# Fitting an antibody to the strands and helices of a DRBM domain

A site that mixes charged groups, aromatic rings and exposed backbone poses a difficult chemical problem: a binder must cover the nonpolar surfaces while replacing the water it strips from the polar ones. Here that site belongs to a DRBM domain-containing protein from Agaricomycetidae, and the binder is an antibody Fv. Every structure and outcome below reflects how a predictive model sees the interface, not an experiment.

Target sequence, possibly a single domain: MSSLNHPRTLLNNALQPMYGAAVHDHVRWEVYSQGPSNATTWYATIYIDDQNFGYASAPTRGAAQDAAAQQAYEHLKREKSTQSDL

Starting design: VH: QVQLVQSGAEVKKPGSSVKVSCKASGYNFDVRSMSWVRQAPGQGLEYLGIIYITHDYTNYNEKFKGRVTITADKSTSTAYMELSSLRSEDTAVYYCARPDNSSKDPGAGMDVWGQGTMVTVSS VL: DVVMTQSPLSLPVTLGQPASISCRSSQSLVDDDGNNYLYWFQQRPGQSPRRLIYKASNRDSGVPDRFSGSGSGTDFTLKISRVEAEDVGVYYCMQDVQPPFTFGQGTKLEIK

Predicted starting complex, target first:
Amino acid sequence: MSSLNHPRTLLNNALQPMYGAAVHDHVRWEVYSQGPSNATTWYATIYIDDQNFGYASAPTRGAAQDAAAQQAYEHLKREKSTQSDL
Amino acid sequence: QVQLVQSGAEVKKPGSSVKVSCKASGYNFDVRSMSWVRQAPGQGLEYLGIIYITHDYTNYNEKFKGRVTITADKSTSTAYMELSSLRSEDTAVYYCARPDNSSKDPGAGMDVWGQGTMVTVSS
Amino acid sequence: DVVMTQSPLSLPVTLGQPASISCRSSQSLVDDDGNNYLYWFQQRPGQSPRRLIYKASNRDSGVPDRFSGSGSGTDFTLKISRVEAEDVGVYYCMQDVQPPFTFGQGTKLEIK
């Protein structure tokens, strides 16, 4: 059983040191669905400063956003790790 | 300031096509989306479709499928809506509108609207 | 398609008095994270629509605090606590839970 917190909360917390109260000005979503109403697939892309940081799909809007946010969080972790290896 | 400026009014005959332009300024057009909505005289608002410009993906209201084409030109920051096989009931003001897509509201709730383009279809 | 039904369709109101507009959807507008994807737009005479409320109850930037949205599921309300002359126009609700996105018929607010 996963003990992970909410991925969007994790991402927001990771962005606070970088942007503070301005996090909302730097984060944007593109969320859309495809397929009939009984077999809908949702797609979510999260952009940070207009760069794609995560792209995922899921049966629901919230699940797609959570998956994309998790990818963005992992992306930020890799970038911080690379910077500290100087 | 964010601005959407549409092309001028058009008068068309039944069976023809119309292509309305929507030029965006004041934001990064290339990574946003654009919706199209129409309003017949004295009537309410009706959704036509949307383009997700980064993905070059469109989704259309099935009512208009086969007659509506939505495109975007990144080099000019301009979105287009083309409606073919025009009928008199297509007489309306056509609006482009930008979905919010912010972290506050990732949905298609349109926060910026163009001025509208009147399209009149008459014999 | 999700059908959006507004009432009343015509709303004459005395300046300074409250106004209330109802919007009802044919199915729930709640997504899996508990948000209601319901929007309110204002269209003043001769103008393009303007967003007032997003996600049922959140006031857009620059919208006066006399406007408030409430409701959940299938029943939603837009309230104006004290109507001003500039509030004349047509008000639309819209759903964004299931494509095609659909609007209510509109409520025309007039000063009597």
């Amino acid at each position: 059983m996963s003990s992970l917190n909410h991925p969007r909360t994790l991402l927001n917390n990771a962005l606070q040191p970088m942007y503070g109260a301005a996090v909302h000005d730097h984060v944007r979503w593109e969320v859309y669905s495809q397929g009939p109403s009984n077999a809908t697939t949702w797609y979510a892309t999260i952009y940070i400063d207009d760069q794609n940081f995560g792209y995922a799909s899921a049966p629901t809007r919230g699940a797609a956003q959570d998956a994309a946010a998790q990818q963005a969080y992992e992306h930020l972790k890799r970038e911080k790790s690379t910077q500290s290896d100087l | 300031q964010v601005q959407l400026v549409q092309s001028g009014a058009e008068v068309k005959k039944p069976g023809s096509s119309v292509k309305v332009s929507c030029k965006a300024s004041g934001y990064n057009f290339d990574v946003r989306s654009m919706s199209w909505v129409r309003q017949a005289p004295g009537q309410g608002l009706e959704y036509l479709g949307i383009i997700y410009i980064t993905h070059d993906y469109t989704n259309y209201n099935e009512k208009f499928k086969g007659r509506v084409t939505i495109t975007a030109d990144k080099s000019t920051s301009t979105a287009y809506m083309e409606l073919s096989s025009l009928r008199s009931e297509d007489t309306a003001v056509y609006y482009c509108a930008r979905p919010d897509n912010s972290s506050k509201d990732p949905g298609a709730g349109m926060d910026v609207w163009g001025q509208g383009t009147m399209v009149t279809v008459s014999s | 398609d999700v059908v959006m039904t507004q009432s009343p369709l015509s709303l004459p109101v005395t300046l300074g008095q409250p106004a209330s507009i109802s919007c009802r959807s044919s199915q729930s507008l709640v997504d899996d994270d508990g948000n209601n994807y319901l929007y309110w737009f204002q269209q003043r005479p001769g103008q393009s629509p303007r967003r007032l409320i997003y996600k049922a109850s959140n006031r857009d930037s620059g919208v006066p605090d006399r406007f408030s949205g409430s409701g959940s599921g299938t029943d939603f309300t837009l309230k104006i606590s004290r109507v001003e002359a500039e509030d004349v126009g047509v008000y639309y609700c819209m759903q964004d839970v299931q494509p095609p996105f659909t609007f209510g018929q509109g409520t025309k607010l007039e000063i009597k």

Residues are numbered sequentially along each chain.

## 1. Heavy Lys104 to Arg and light Val97 to Phe

Mutating heavy Lys104 to Arg and light Val97 to Phe raises computed binding, and both enter the working design. In CDR-H3, arginine rests against target His24 as lysine did. In CDR-L3, valine only grazed target Trp42 and Arg61, whereas the phenylalanine backbone hydrogen-bonds to Arg61. Heavy Pro106 and light Asp32 lose some contacts, and neither mutation can be credited alone.

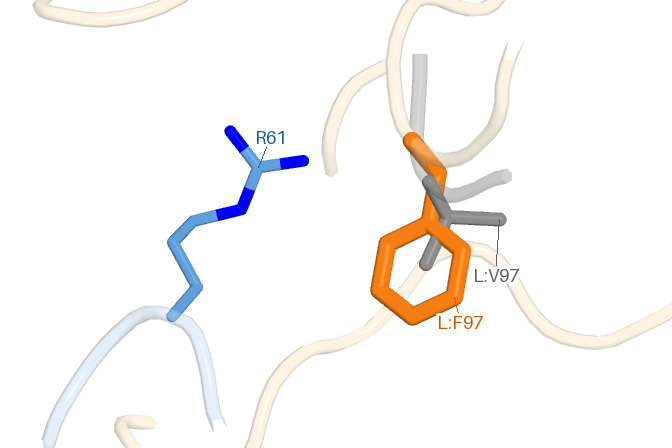
Light Val97 to Phe beside target Arg61, with the old side chain gray, the new one orange and the target's residues blue. Throughout, dashed lines are the polar contacts of just the one model drawn; the text counts only contacts that most of the models share.

## 2. Heavy Val31 to Asn and Ser102 to Arg

The variant combining heavy Val31 to Asn with Ser102 to Arg scores below the working design. In CDR-H1, position 31 exchanges contact with target Asp50 for target Tyr47, while the arginine in CDR-H3 merely brushes target Val27. A polar residue may suit position 31 poorly, or the new charge may lack a partner.

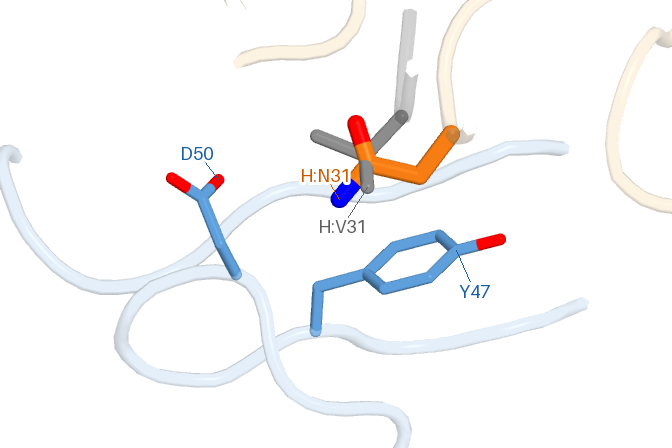
Heavy Val31 to Asn, with target Tyr47 and Asp50.

## 3. Heavy Tyr57 to His and Ser102 to Thr

With heavy Tyr57 to His and Ser102 to Thr, computed binding goes down. The histidine in CDR-H2 still lies against target Tyr32 and Gln34, but lacks tyrosine's hydrogen bond to the target Ser33 backbone. Threonine, like serine, hardly reaches the target, although its branching could affect the loop.

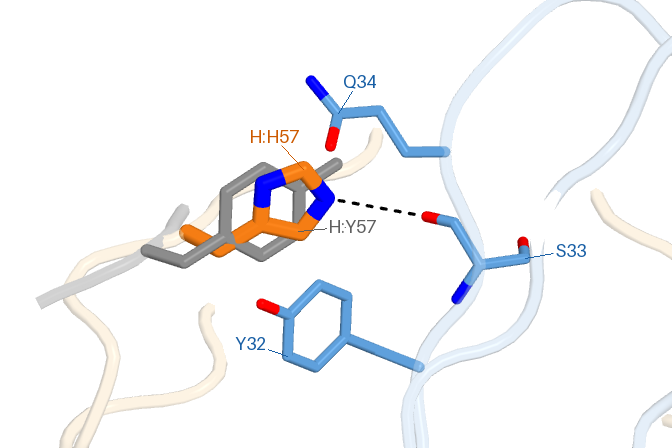
Heavy Tyr57 to His, with target Tyr32, Ser33 and Gln34.

## 4. Heavy Arg104 to Leu

On its own, heavy Arg104 to Leu comes out far behind in the prediction. Leucine meets target Asn12 instead of His24, and heavy Asn28 loses its hydrogen bond to target Asp50. The pose shifts, suggesting that a long, positive side chain helps seat CDR-H3 in a way leucine cannot.

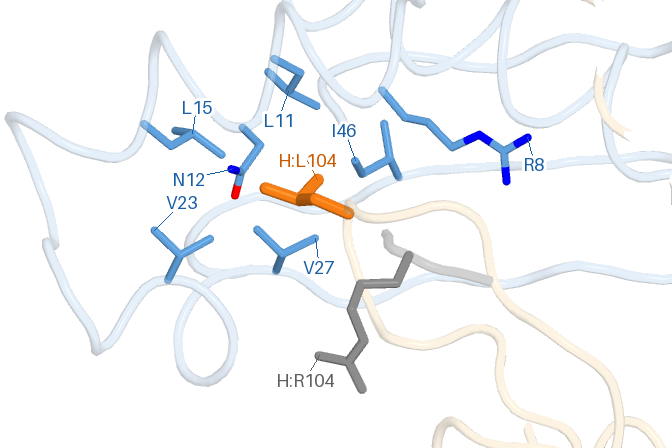
Heavy Arg104 to Leu, with the old binder overlaid on the new pose and target residues including Arg8, Asn12 and Val27.

## 5. Heavy Val31 to Ile and Arg32 to Tyr

Heavy Val31 to Ile together with Arg32 to Tyr is expected to give a stronger binder, and both are carried forward. Isoleucine retains valine's contact with target Asp50 and extends to target Arg28 and Tyr47. Tyrosine lies against that same Arg28, where the old arginine brought two positive charges together. Fuller packing and relief of repulsion are both plausible contributors.

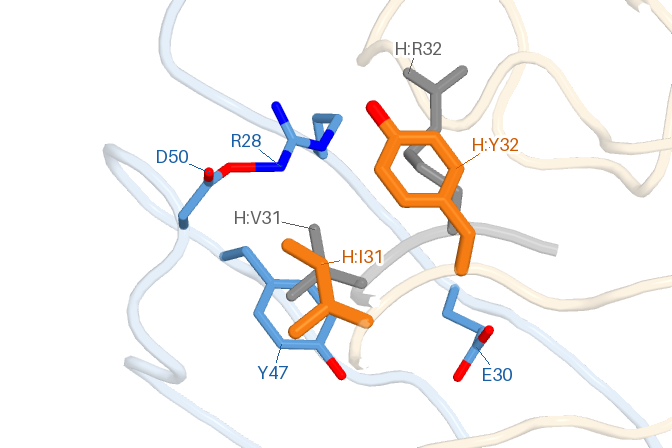
Heavy Val31 to Ile and Arg32 to Tyr, with target Arg28, Glu30, Tyr47 and Asp50.

## 6. Light Tyr37 to Arg

Light Tyr37 to Arg comes out ahead in the prediction and joins the working design. Its own contacts do not explain this: a CDR-L1 tyrosine that touched and hydrogen-bonded to target Arg61 gives way to a like charge. The benefit may be indirect, since heavy Asn28 regains target Asp50 and the heavy Pro106 backbone now bonds to target Arg61.

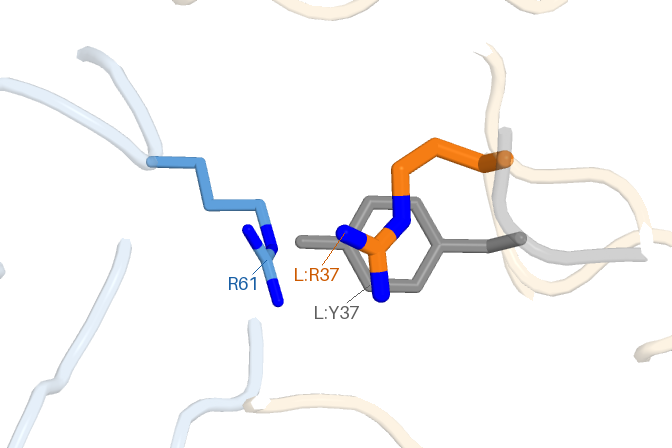
Light Tyr37 to Arg, with target Arg61.

## 7. Heavy Ile31 to Leu and light Arg37 to Met

Computed binding falls with heavy Ile31 to Leu and light Arg37 to Met. Leucine still touches target Tyr47 and Asp50, and methionine removes the like charge near target Arg61 while scarcely reaching it. However, heavy Asn28 separates from target Asp50, which may outweigh any electrostatic relief.

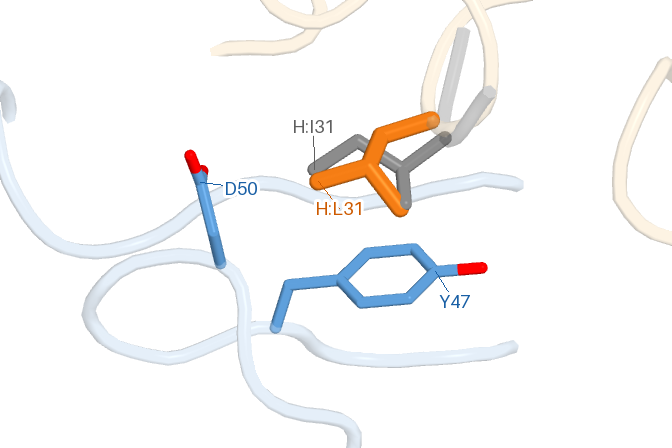
Heavy Ile31 to Leu, with target Tyr47 and Asp50.

## 8. Heavy Tyr57 to His and Asn101 to Gly

Pairing heavy Tyr57 to His with Asn101 to Gly leaves the prediction about level, and neither is kept. Histidine preserves the packing against target Tyr32 and Gln34. Glycine gives up asparagine's side-chain contacts with target Trp29 but retains the hydrogen bond between their backbones, which may be the more important interaction.

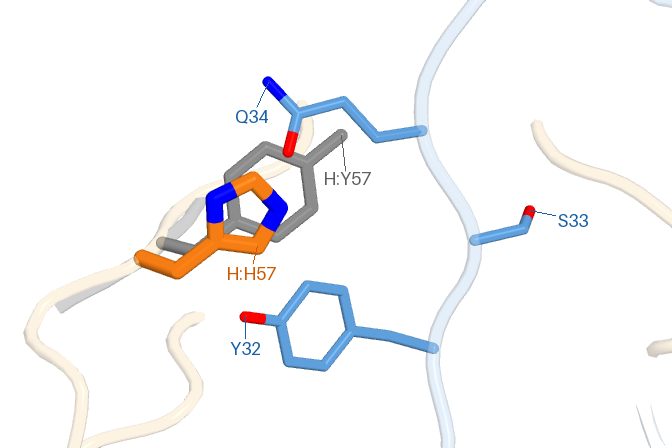
Heavy Tyr57 to His beside target Tyr32, Ser33 and Gln34.

## 9. Light Asp31 to Phe

The light Asp31 to Phe variant is expected to be a weaker binder. Aspartate only skimmed target Arg61, whereas the ring presses against both Arg61 and Trp42. Meanwhile, neighbouring light Asp32 loses its hydrogen bond and packing with target Thr60, so the added bulk may disturb a more useful polar contact.

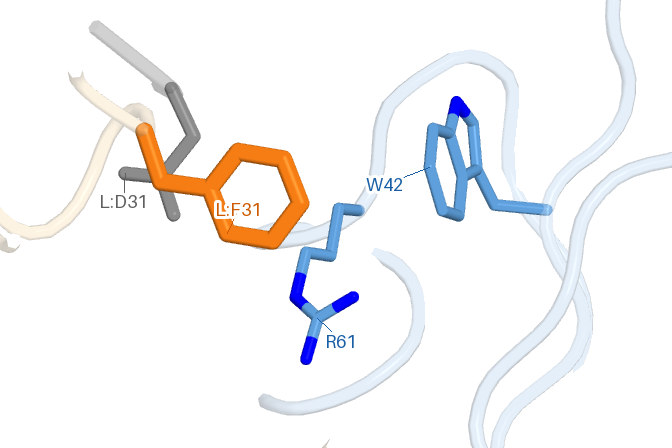
Light Asp31 to Phe, with target Trp42 and Arg61.

## 10. Heavy Tyr32 to Trp and Ser33 to His

Heavy Tyr32 to Trp plus Ser33 to His scores below the working design. Tryptophan covers target Arg28 without tyrosine's hydrogen bond, and histidine contacts target Glu30 more fully than serine did. Heavy His55 gains a bond to Glu30 but leaves target Tyr32 and Tyr55, suggesting that the larger residues unsettle their surroundings.

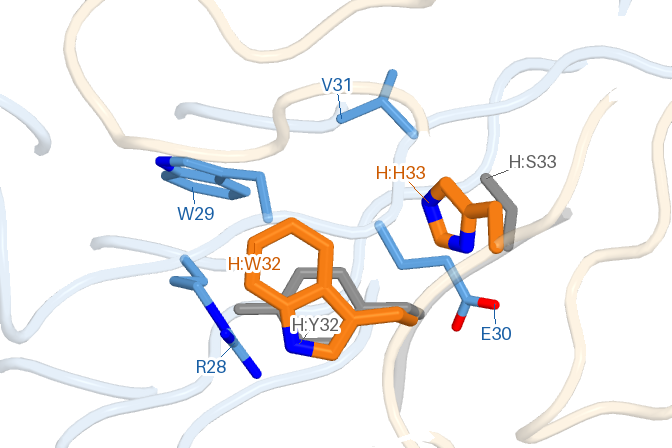
Heavy Tyr32 to Trp and Ser33 to His, with target Arg28, Trp29, Glu30 and Val31.

## 11. Heavy Ser103 to Gly

After mutation of heavy Ser103 to Gly, computed binding is essentially unchanged, and serine stays. Packing against target Val27 disappears, but the two backbones remain hydrogen-bonded. This part of CDR-H3 appears to rely largely on its main chain.

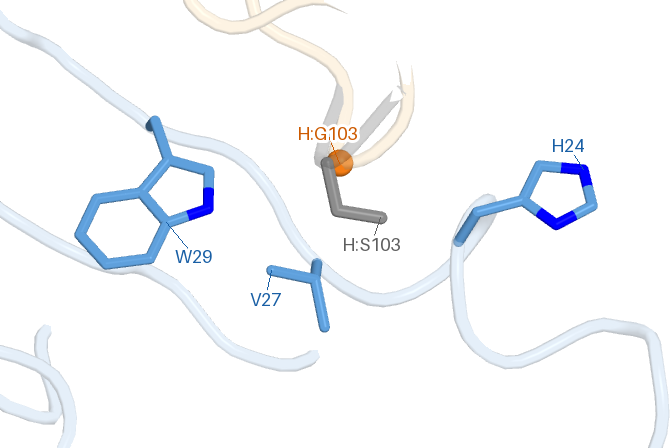
Heavy Ser103 to Gly, with target His24, Val27 and Trp29.

## 12. Heavy Thr54 to Tyr

Heavy Thr54 to Tyr scores above the working design and is adopted. The CDR-H2 threonine hydrogen-bonded to target Tyr47; tyrosine instead lies against target Tyr47 and Asn52 and bonds to the latter. Heavy Asn101 also gains contact with target Arg28. A ring with a polar tip probably suits this patch of aromatic and amide side chains.

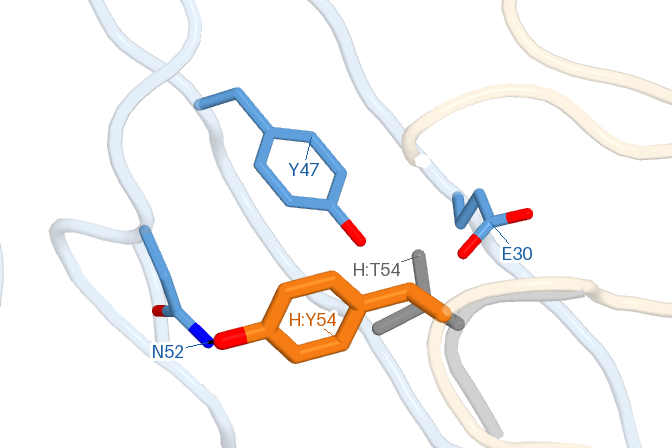
Heavy Thr54 to Tyr, with target Glu30, Tyr47 and Asn52.

## 13. Heavy Ile31 to Ala

Heavy Ile31 to Ala sends computed binding sharply down. Alanine still touches target Tyr47 and gains a backbone hydrogen bond to target Arg28, but no longer reaches target Asp50. As a lone mutation, it argues that nonpolar bulk matters here.

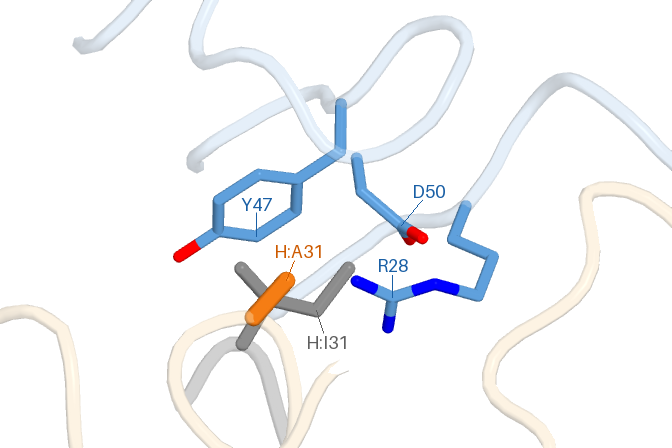
Heavy Ile31 to Ala, with target Arg28, Tyr47 and Asp50.

## 14. Heavy Tyr32 to Gln and Tyr57 to Ser

Changing heavy Tyr32 to Gln and Tyr57 to Ser is expected to give a much weaker binder. Glutamine only grazes target Arg28, losing the hydrogen bond and packing. Serine bonds to target Gln34 but forfeits the ring's coverage of that residue and target Tyr32. Lost aromatic surface is the likely cause, though each position's share is unknown.

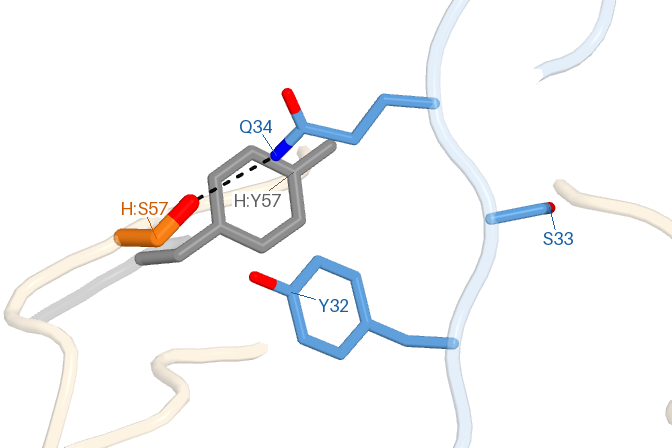
Heavy Tyr57 to Ser, with target Tyr32, Ser33 and Gln34.

## 15. Heavy His55 to Asn and Ser103 to Val

The variant with heavy His55 to Asn and Ser103 to Val comes out behind in the prediction. Asparagine bonds to target Tyr32, replacing histidine's bond to target Thr45 and contact with target Tyr55. Valine touches target Val27 and Trp29 but cannot make the bond to target His24 that serine shows in this comparison. Heavy Tyr52 and Tyr54 also lose some packing, so the cost may be spread across several positions.

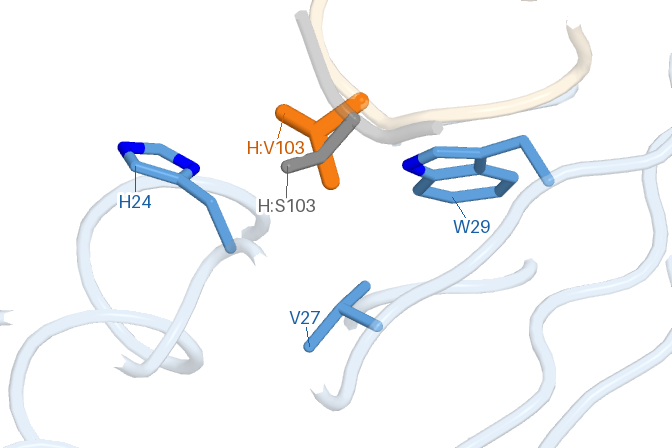
Heavy Ser103 to Val, with target His24, Val27 and Trp29.

## What the target asks of a binder

The best design is variant 12, carrying heavy Ile31, Tyr32, Tyr54 and Arg104 with light Arg37 and Phe97. It scores far above the start, and its interface is predicted with confidence.

Final design: VH: QVQLVQSGAEVKKPGSSVKVSCKASGYNFDIYSMSWVRQAPGQGLEYLGIIYIYHDYTNYNEKFKGRVTITADKSTSTAYMELSSLRSEDTAVYYCARPDNSSRDPGAGMDVWGQGTMVTVSS VL: DVVMTQSPLSLPVTLGQPASISCRSSQSLVDDDGNNRLYWFQQRPGQSPRRLIYKASNRDSGVPDRFSGSGSGTDFTLKISRVEAEDVGVYYCMQDFQPPFTFGQGTKLEIK

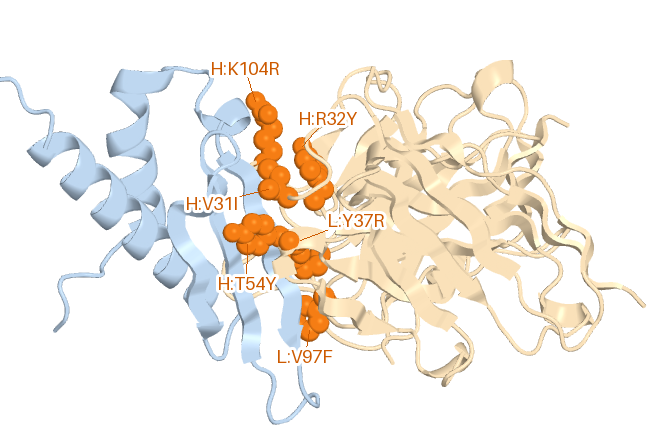
The final complex, with the target pale blue, the binder pale orange and side chains that differ from the start as orange spheres.

Over the target's strands, the predictions favor isoleucine at heavy 31, against target Tyr47 and Asp50, and rings with polar groups nearby. Heavy Tyr32 meets target Arg28, heavy Tyr54 meets target Asn52, heavy His55 meets target Thr45, and a ring at heavy 57 covers target Tyr32 and Gln34.

In CDR-H3, heavy 101 and 103 can bond through their backbones and tolerate glycine. Heavy 104 favors a long, positive side chain, and in the final model its arginine touches target His24 and forms a salt bridge with target Asp25. The light chain addresses the helical side through aspartates at 31, 32 and 33, which meet target Arg61, Thr60 and Arg8, respectively.

The predictions most strongly disfavor alanine at heavy 31, leucine at heavy 104, and losing the rings at heavy 32 and 57 together. They also disfavor phenylalanine at light 31 despite its added contacts, yet prefer light Arg37 despite a nearby like charge, so each side chain is best judged by its effect on the whole interface.